A methionine sits amid the strands of the binding site on limonene-1,2-epoxide hydrolase from Sphingomonadaceae, with isoleucines and a tyrosine nearby and charged residues around them. This enzyme is the target of a helical minibinder of 67 residues.

Target sequence: MDNKAVVTAFIDAWNELDWTTIESLLAEDIAYQNMPWEPYHGREAVMESLKSLGVEESDWITHNQIGEGDLVINERTDRVRMNGVWKSVKLMGIFRLRDGLICEWREYFDPGELAHDIPPPEHAR

Starting binder: MNYEDITIDELREMLKEAKLKKPHVKQLKSMIKHTKKLEASGSPYDQQSAVYYAEAIAFAIESMAKR

The predicted pose of the binder on its target:
Amino acid sequence: MDNKAVVTAFIDAWNELDWTTIESLLAEDIAYQNMPWEPYHGREAVMESLKSLGVEESDWITHNQIGEGDLVINERTDRVRMNGVWKSVKLMGIFRLRDGLICEWREYFDPGELAHDIPPPEHAR
Amino acid sequence: MNYEDITIDELREMLKEAKLKKPHVKQLKSMIKHTKKLEASGSPYDQQSAVYYAEAIAFAIESMAKR
């Protein structure tokens, strides 16, 4: 599976909240960073951090994706429901892969966008 | 590299100098165009998003150019 397809599968797994698949696509030594904040290191710490967010539904929309060598870049809008309210964030993701696993994951976005609730997406209740 | 204050013009110069594959250049130009639209929007949220987009694009161009 090429690296672009791995990242697509990762995003698809997020849209299903399939934690088993999400974890299976991460390298043991992954570095994960939302760029406004400090990084997490290691698959176990990253999975703990991700599960602790309390995401109830996920609607990650990819607008553009580039793959070259070990690098995948995408432009997305991520909509998520947490504590019963929907939020939306415009972002760019950068992924580096090694042996078909994500070993670096950077998310570039303005955390100020999290201050607003949005209406539920049309496909959500 | 510190891309915190990178401008749209600097991104375009980085892209030109990187000599990336044509399909990637097309996609990156589209991302830069969107970044410029956010920058010009008049919305503080969009303007701040443009700052993060520019940093991501610069990092991506540099990283791909090293391949």

All structures and outcomes here come from computing and scoring model complexes, with nothing measured. Each step makes three swaps in the running best, initially the starting binder. Swapped residues are the binder's; abbreviated ones, such as that methionine, Met92, are the target's unless stated otherwise.

What follows from swapping lysine 21 to glutamate, alanine 56 to aspartate and phenylalanine 59 to tryptophan? The lysine pairs with Glu68; in helix 3, the alanine touches Met92 and Tyr108, the phenylalanine Ile94 and Arg106.

Prediction: The calculation strongly disfavors this step and cannot place the binder reliably. Repulsion from Glu68 and a charge buried against Met92 are plausible causes.

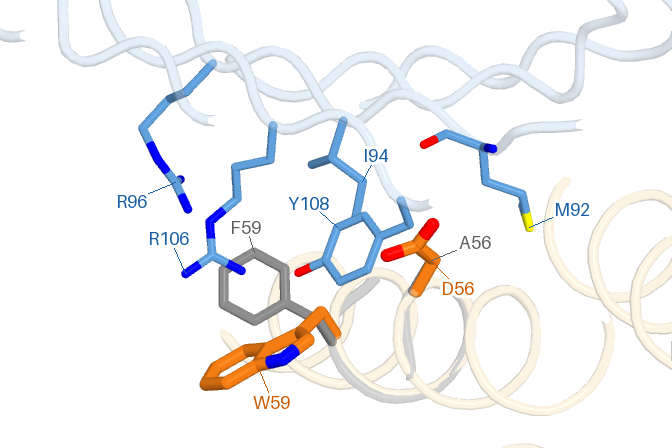
Phenylalanine 59 to tryptophan and alanine 56 to aspartate, overlaid on the earlier pose, with old side chains gray, new ones orange and target residues, including Met92 and Ile94, blue. Dashes in these pictures mark polar contacts in a single prediction; some don't hold up in repeat predictions, and the text doesn't count them.

What about histidine 24 to methionine, tyrosine 52 to glutamate and methionine 64 to asparagine? The histidine hydrogen-bonds to Glu68, the tyrosine lies against Pro36 and Tyr108 through Asp110, and the methionine meets Glu68 and Ile73.

Prediction: Predicted affinity falls steeply, and no dependable pose emerges. Replacing a ring with an acid beside Asp110 may contribute.

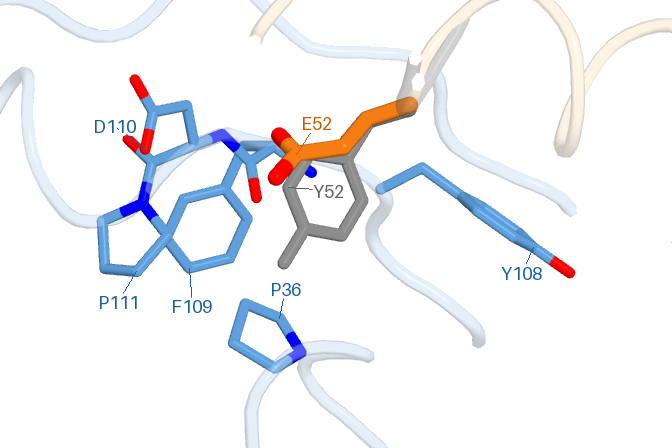
Tyrosine 52 to glutamate, overlaid on the earlier pose near Pro36 and Asp110.

How do histidine 34 to arginine, glutamate 55 to tyrosine and phenylalanine 59 to aspartate fare? The histidine hydrogen-bonds to Glu75, the glutamate touches Tyr108, and the phenylalanine covers Ile94 and Arg106.

Prediction: The modelled interface deteriorates. The arginine forms a salt bridge with Glu75 and the aspartate another with Arg106, while the tyrosine stays on Tyr108. Exposed charge pairs may not repay the lost hydrophobic cover.

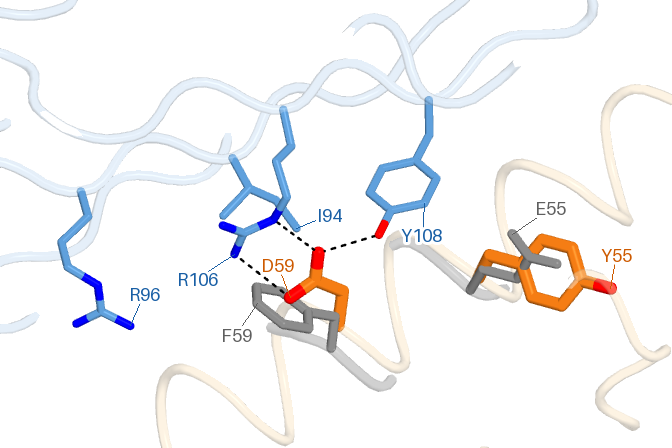
Phenylalanine 59 to aspartate and glutamate 55 to tyrosine, beside Arg106 and Tyr108.

What comes of leucine 38 to lysine, tyrosine 53 to serine and serine 63 to proline? The leucine grazes Lys90, the tyrosine spans Glu75 and Lys90 through Met92, and the serine meets Leu71.

Prediction: A much weaker binder is expected. The new serine only brushes Met92, probably leaving a gap, and proline, though still on Leu71, may strain helix 3.

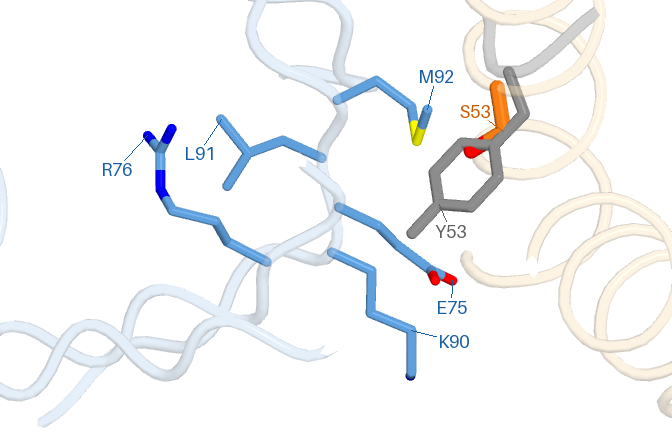
Tyrosine 53 to serine, facing Glu75, Lys90 and Met92.

Where do leucine 38 to valine, tyrosine 52 to phenylalanine and tyrosine 53 to phenylalanine lead? The leucine skims Lys90, while the rings rest on the Pro36 and Met92 patches respectively.

Prediction: Predicted affinity falls. Both rings keep most partners, but position 53 loses Glu75 and valine slips off Lys90. These small differences do not clearly explain the result.

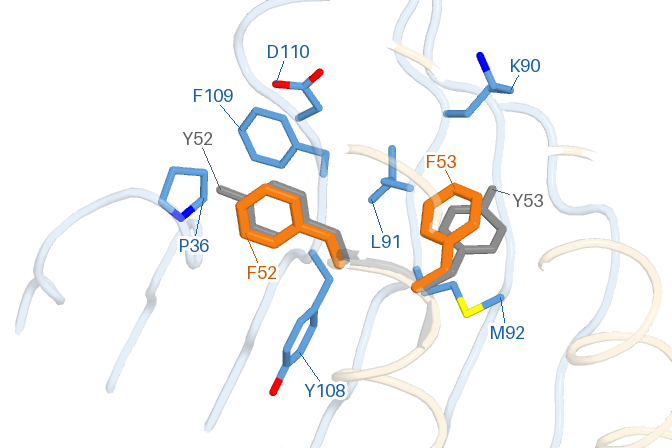
Tyrosines 52 and 53 to phenylalanine, near Pro36, Met92 and Tyr108.

What happens with glutamine 27 to threonine, tyrosine 52 to tryptophan and tyrosine 53 to phenylalanine? The glutamine, in helix 2, hydrogen-bonds to Asn64 and the Gln65 backbone; the tyrosines sit as before.

Prediction: The modelled interface improves, making this the running best. Threonine rests on Asn64 and Ile66, and phenylalanine keeps its predecessor's partners. Tryptophan adds Met35 and a hydrogen bond to the Phe109 backbone. Its broader ring and NH donor plausibly suit these loops, though no swap is tested alone.

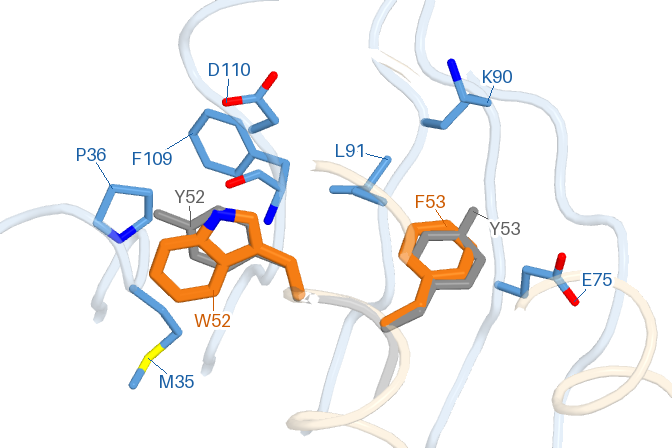
Tyrosine 52 to tryptophan and tyrosine 53 to phenylalanine, with Met35, Lys90 and Phe109.

How does the complex respond to leucine 28 to lysine, phenylalanine 59 to glutamine and serine 63 to alanine? The leucine covers Ile66, the phenylalanine Ile94 and Arg106, and the serine just reaches Leu71 and Arg96.

Prediction: These swaps are predicted to destabilize it severely, leaving the pose uncertain. Polar side chains are probably poor partners for the two isoleucines.

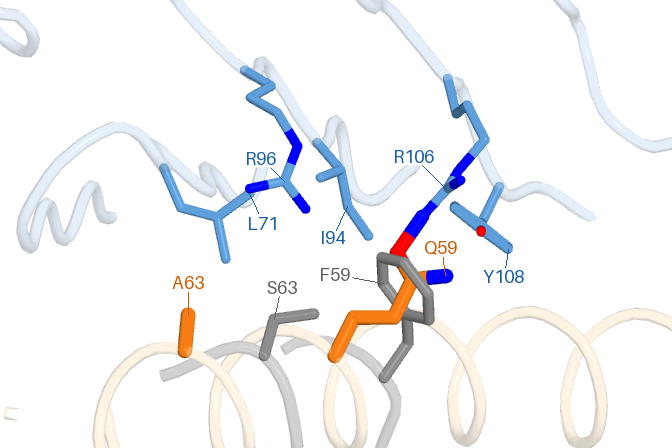
Phenylalanine 59 to glutamine and serine 63 to alanine, near Leu71 and Ile94.

What results from histidine 34 to valine, tyrosine 45 to histidine and arginine 67 to glutamine? The histidine hydrogen-bonds to Glu75 and the tyrosine to His116, while the terminal arginine now lacks a steady partner.

Prediction: Predicted affinity rises, and all three swaps join the running best. Valine leans on Glu75, the new histidine only grazes the target, and glutamine hydrogen-bonds to Asp70. That bond may secure the binder's end, but with two others lost, the cause is unclear.

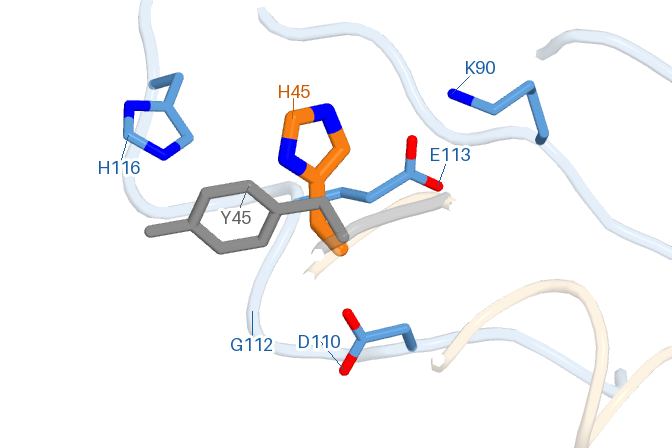
Tyrosine 45 to histidine, near Glu113 and His116.

What do leucine 38 to valine, glutamate 55 to serine and alanine 60 to lysine do? The old residues touch Lys90, Tyr108 and Ile73 respectively.

Prediction: This step is heavily disfavored by the calculation, with no trustworthy placement. A long, charged lysine probably cannot fit where a methyl group meets Ile73.

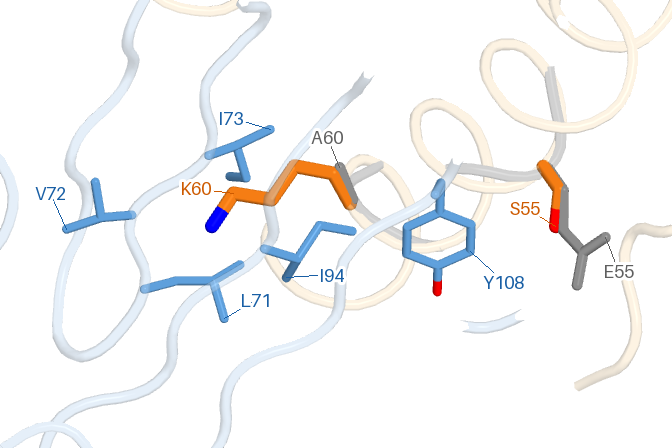
Alanine 60 to lysine and glutamate 55 to serine, overlaid on the earlier pose near Ile73 and Tyr108.

How about leucine 38 to valine, serine 49 to alanine and phenylalanine 53 to arginine? The leucine meets Lys90, the serine skims Lys90, Asp110 and Glu113, and the phenylalanine spans Glu75 and Lys90 through Met92.

Prediction: The variant is expected to be a weaker binder. Arginine pairs with Glu75 but gives up Lys90 and Leu91, valine loses contact, and the binder's Asp46 loses its salt bridge to Lys90. One new charge pair apparently cannot offset this.

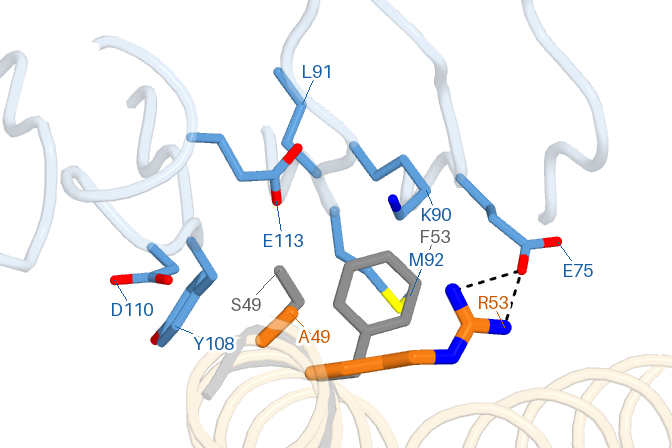
Phenylalanine 53 to arginine and serine 49 to alanine, near Glu75, Lys90 and Asp110.

What follows phenylalanine 53 to glutamine, alanine 60 to leucine and glutamine 67 to arginine? The ring occupies the Met92 patch, the alanine faces Ile73, and the glutamine bonds to Asp70.

Prediction: Predicted affinity falls sharply, and the binder's position is unresolved. Losing the ring and crowding Ile73 could each contribute.

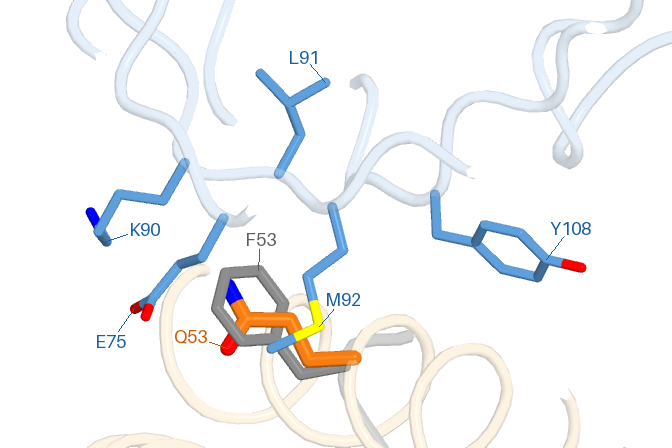
Phenylalanine 53 to glutamine, beside Leu91 and Met92.

What is the effect of glutamate 55 to isoleucine, alanine 56 to phenylalanine and methionine 64 to asparagine? The glutamate touches Tyr108, the alanine Met92 and Tyr108, and the methionine Ile66, Glu68 and Ile73.

Prediction: The modelled interface deteriorates badly. The binder docks differently, with phenylalanine on Lys90 through Met92, isoleucine disengaged and asparagine brushing Met35 and Tyr108. The ring may be too bulky for alanine's space.

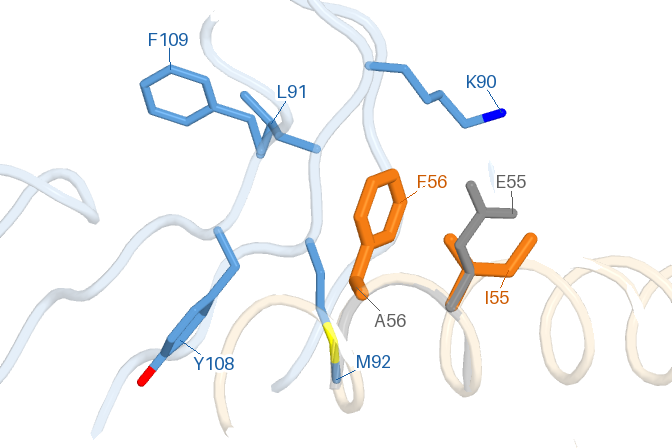
Alanine 56 to phenylalanine and glutamate 55 to isoleucine near Met92 and Tyr108, with the old binder overlaid on the new pose.

How do histidine 45 to tyrosine, tryptophan 52 to tyrosine and alanine 56 to phenylalanine compare? The histidine grazes His116, the tryptophan bonds to the Phe109 backbone, and the alanine meets Met92 and Tyr108.

Prediction: The calculation strongly disfavors them. Position 45 regains Gly112, but position 52 loses Met35 and the backbone bond. Phenylalanine adds Ile73, Gly93 and Ile94, yet helix 2 loses contacts with Ile66 and Glu75, suggesting that the ring wedges the surfaces apart.

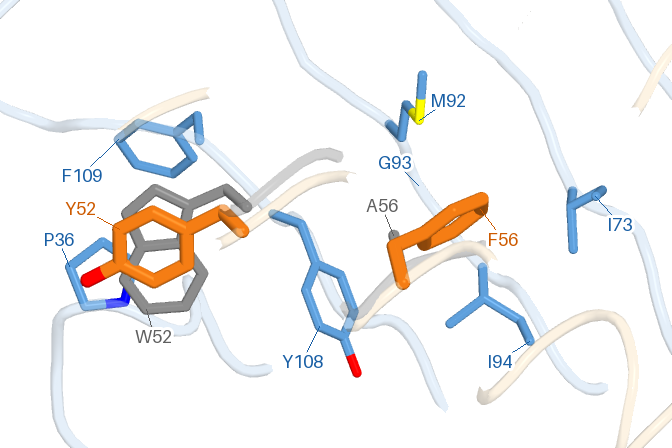
Tryptophan 52 to tyrosine and alanine 56 to phenylalanine, among Pro36, Met92 and Ile94.

What comes of leucine 28 to arginine, histidine 45 to phenylalanine and aspartate 46 to valine? The leucine covers Ile66, the histidine skims Asp110, Glu113 and His116, and the aspartate pairs with Lys90.

Prediction: A far weaker binder is expected, without a credible pose. Charge beside Ile66 and removal of the salt bridge are likely liabilities.

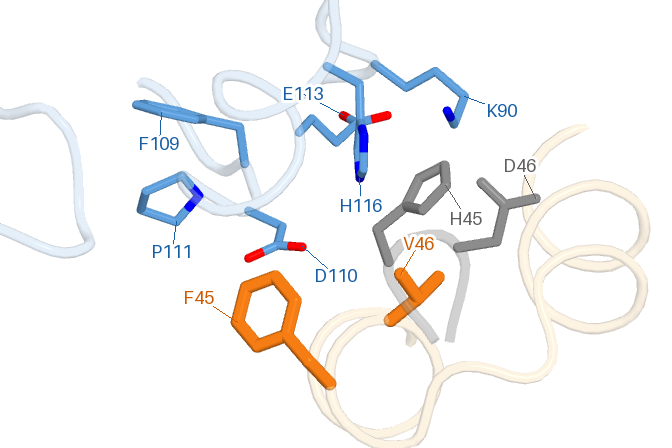
Histidine 45 to phenylalanine and aspartate 46 to valine, overlaid on the earlier pose near Lys90 and His116.

Where do serine 30 to threonine, alanine 60 to proline and glutamine 67 to arginine lead? The serine brushes Asn64, the alanine touches Ile73, and the glutamine bonds to Asp70.

Prediction: They are predicted to destabilize the complex greatly. Each position keeps its partner, arginine through a salt bridge, but the binder's Phe53 loses Glu75 and its Met64 loses Ile73. Proline probably distorts helix 3.

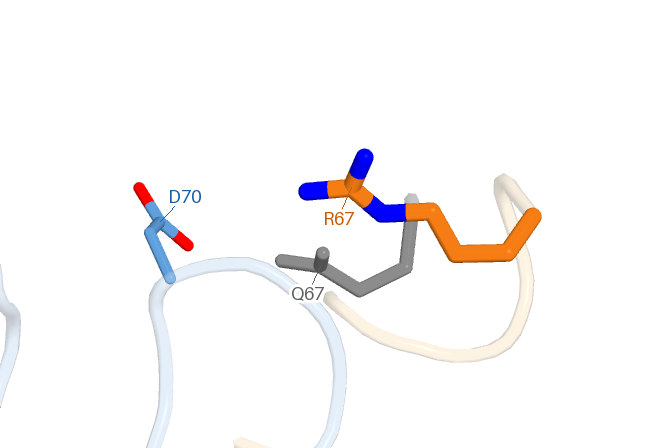
Glutamine 67 to arginine beside Asp70, with the old binder overlaid on the new pose.

What happens with phenylalanine 59 to tyrosine, alanine 60 to tyrosine and methionine 64 to isoleucine? The phenylalanine covers Ile94 and Arg106, the alanine Ile73, and the methionine Ile66, Glu68 and Ile73.

Prediction: Predicted affinity falls a long way. Position 60 reaches Ile66 and Ile73, but the binder shifts, positions 59 and 64 disengage, and a salt bridge and hydrogen bond to Glu68 break. Bulk at position 60 plausibly props the helix away.

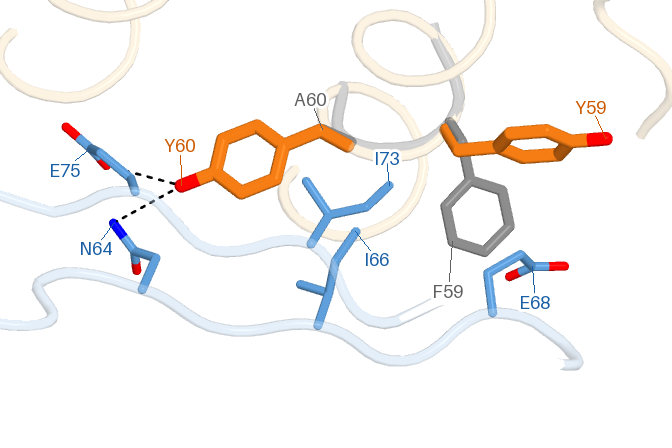
Alanine 60 to tyrosine and phenylalanine 59 to tyrosine, with Ile66, Ile73 and the old binder overlaid on the new pose.

The best design overall comes from the eighth step and carries binder residues Thr27, Val34, His45, Trp52, Phe53 and Gln67.

Final binder: MNYEDITIDELREMLKEAKLKKPHVKTLKSMIKVTKKLEASGSPHDQQSAVWFAEAIAFAIESMAKQ

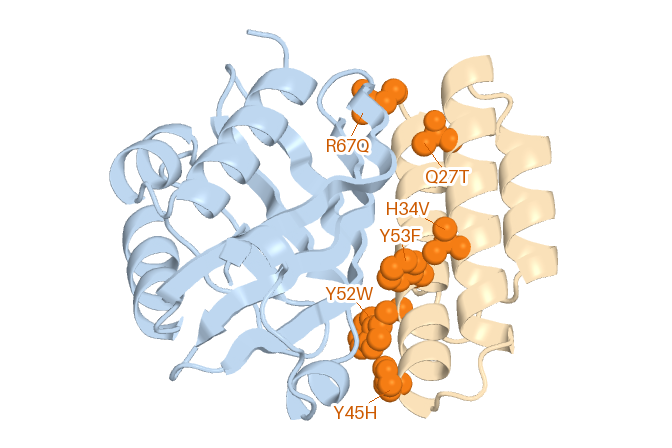
The final complex, with the target pale blue, the binder pale orange and side chains that differ from the start as orange spheres.

The predictions favor a binder whose helix 3 presents aromatic rings interspersed with small residues: tryptophan at 52 against the Pro36 and Phe109 loops, phenylalanine at 53 and 59 over Met92 and Ile94, and alanine at 56 and 60, where the helix appears to lie closest to the strands. The binder's Leu28, Met31 and Met64 extend the nonpolar cover over Ile66. At the rim, its Lys21 and His24 engage the target's Glu68, its Asp46 the target's Lys90, and its Gln67 the target's Asp70.

Because the swaps come in groups, each preference is an inference. The calculation disfavors designs with bulk or charge at 56 or 60, positive charge at 28, proline in helix 3, or nonaromatic polar residues at 52, 53 or 59, even when they gain a salt bridge.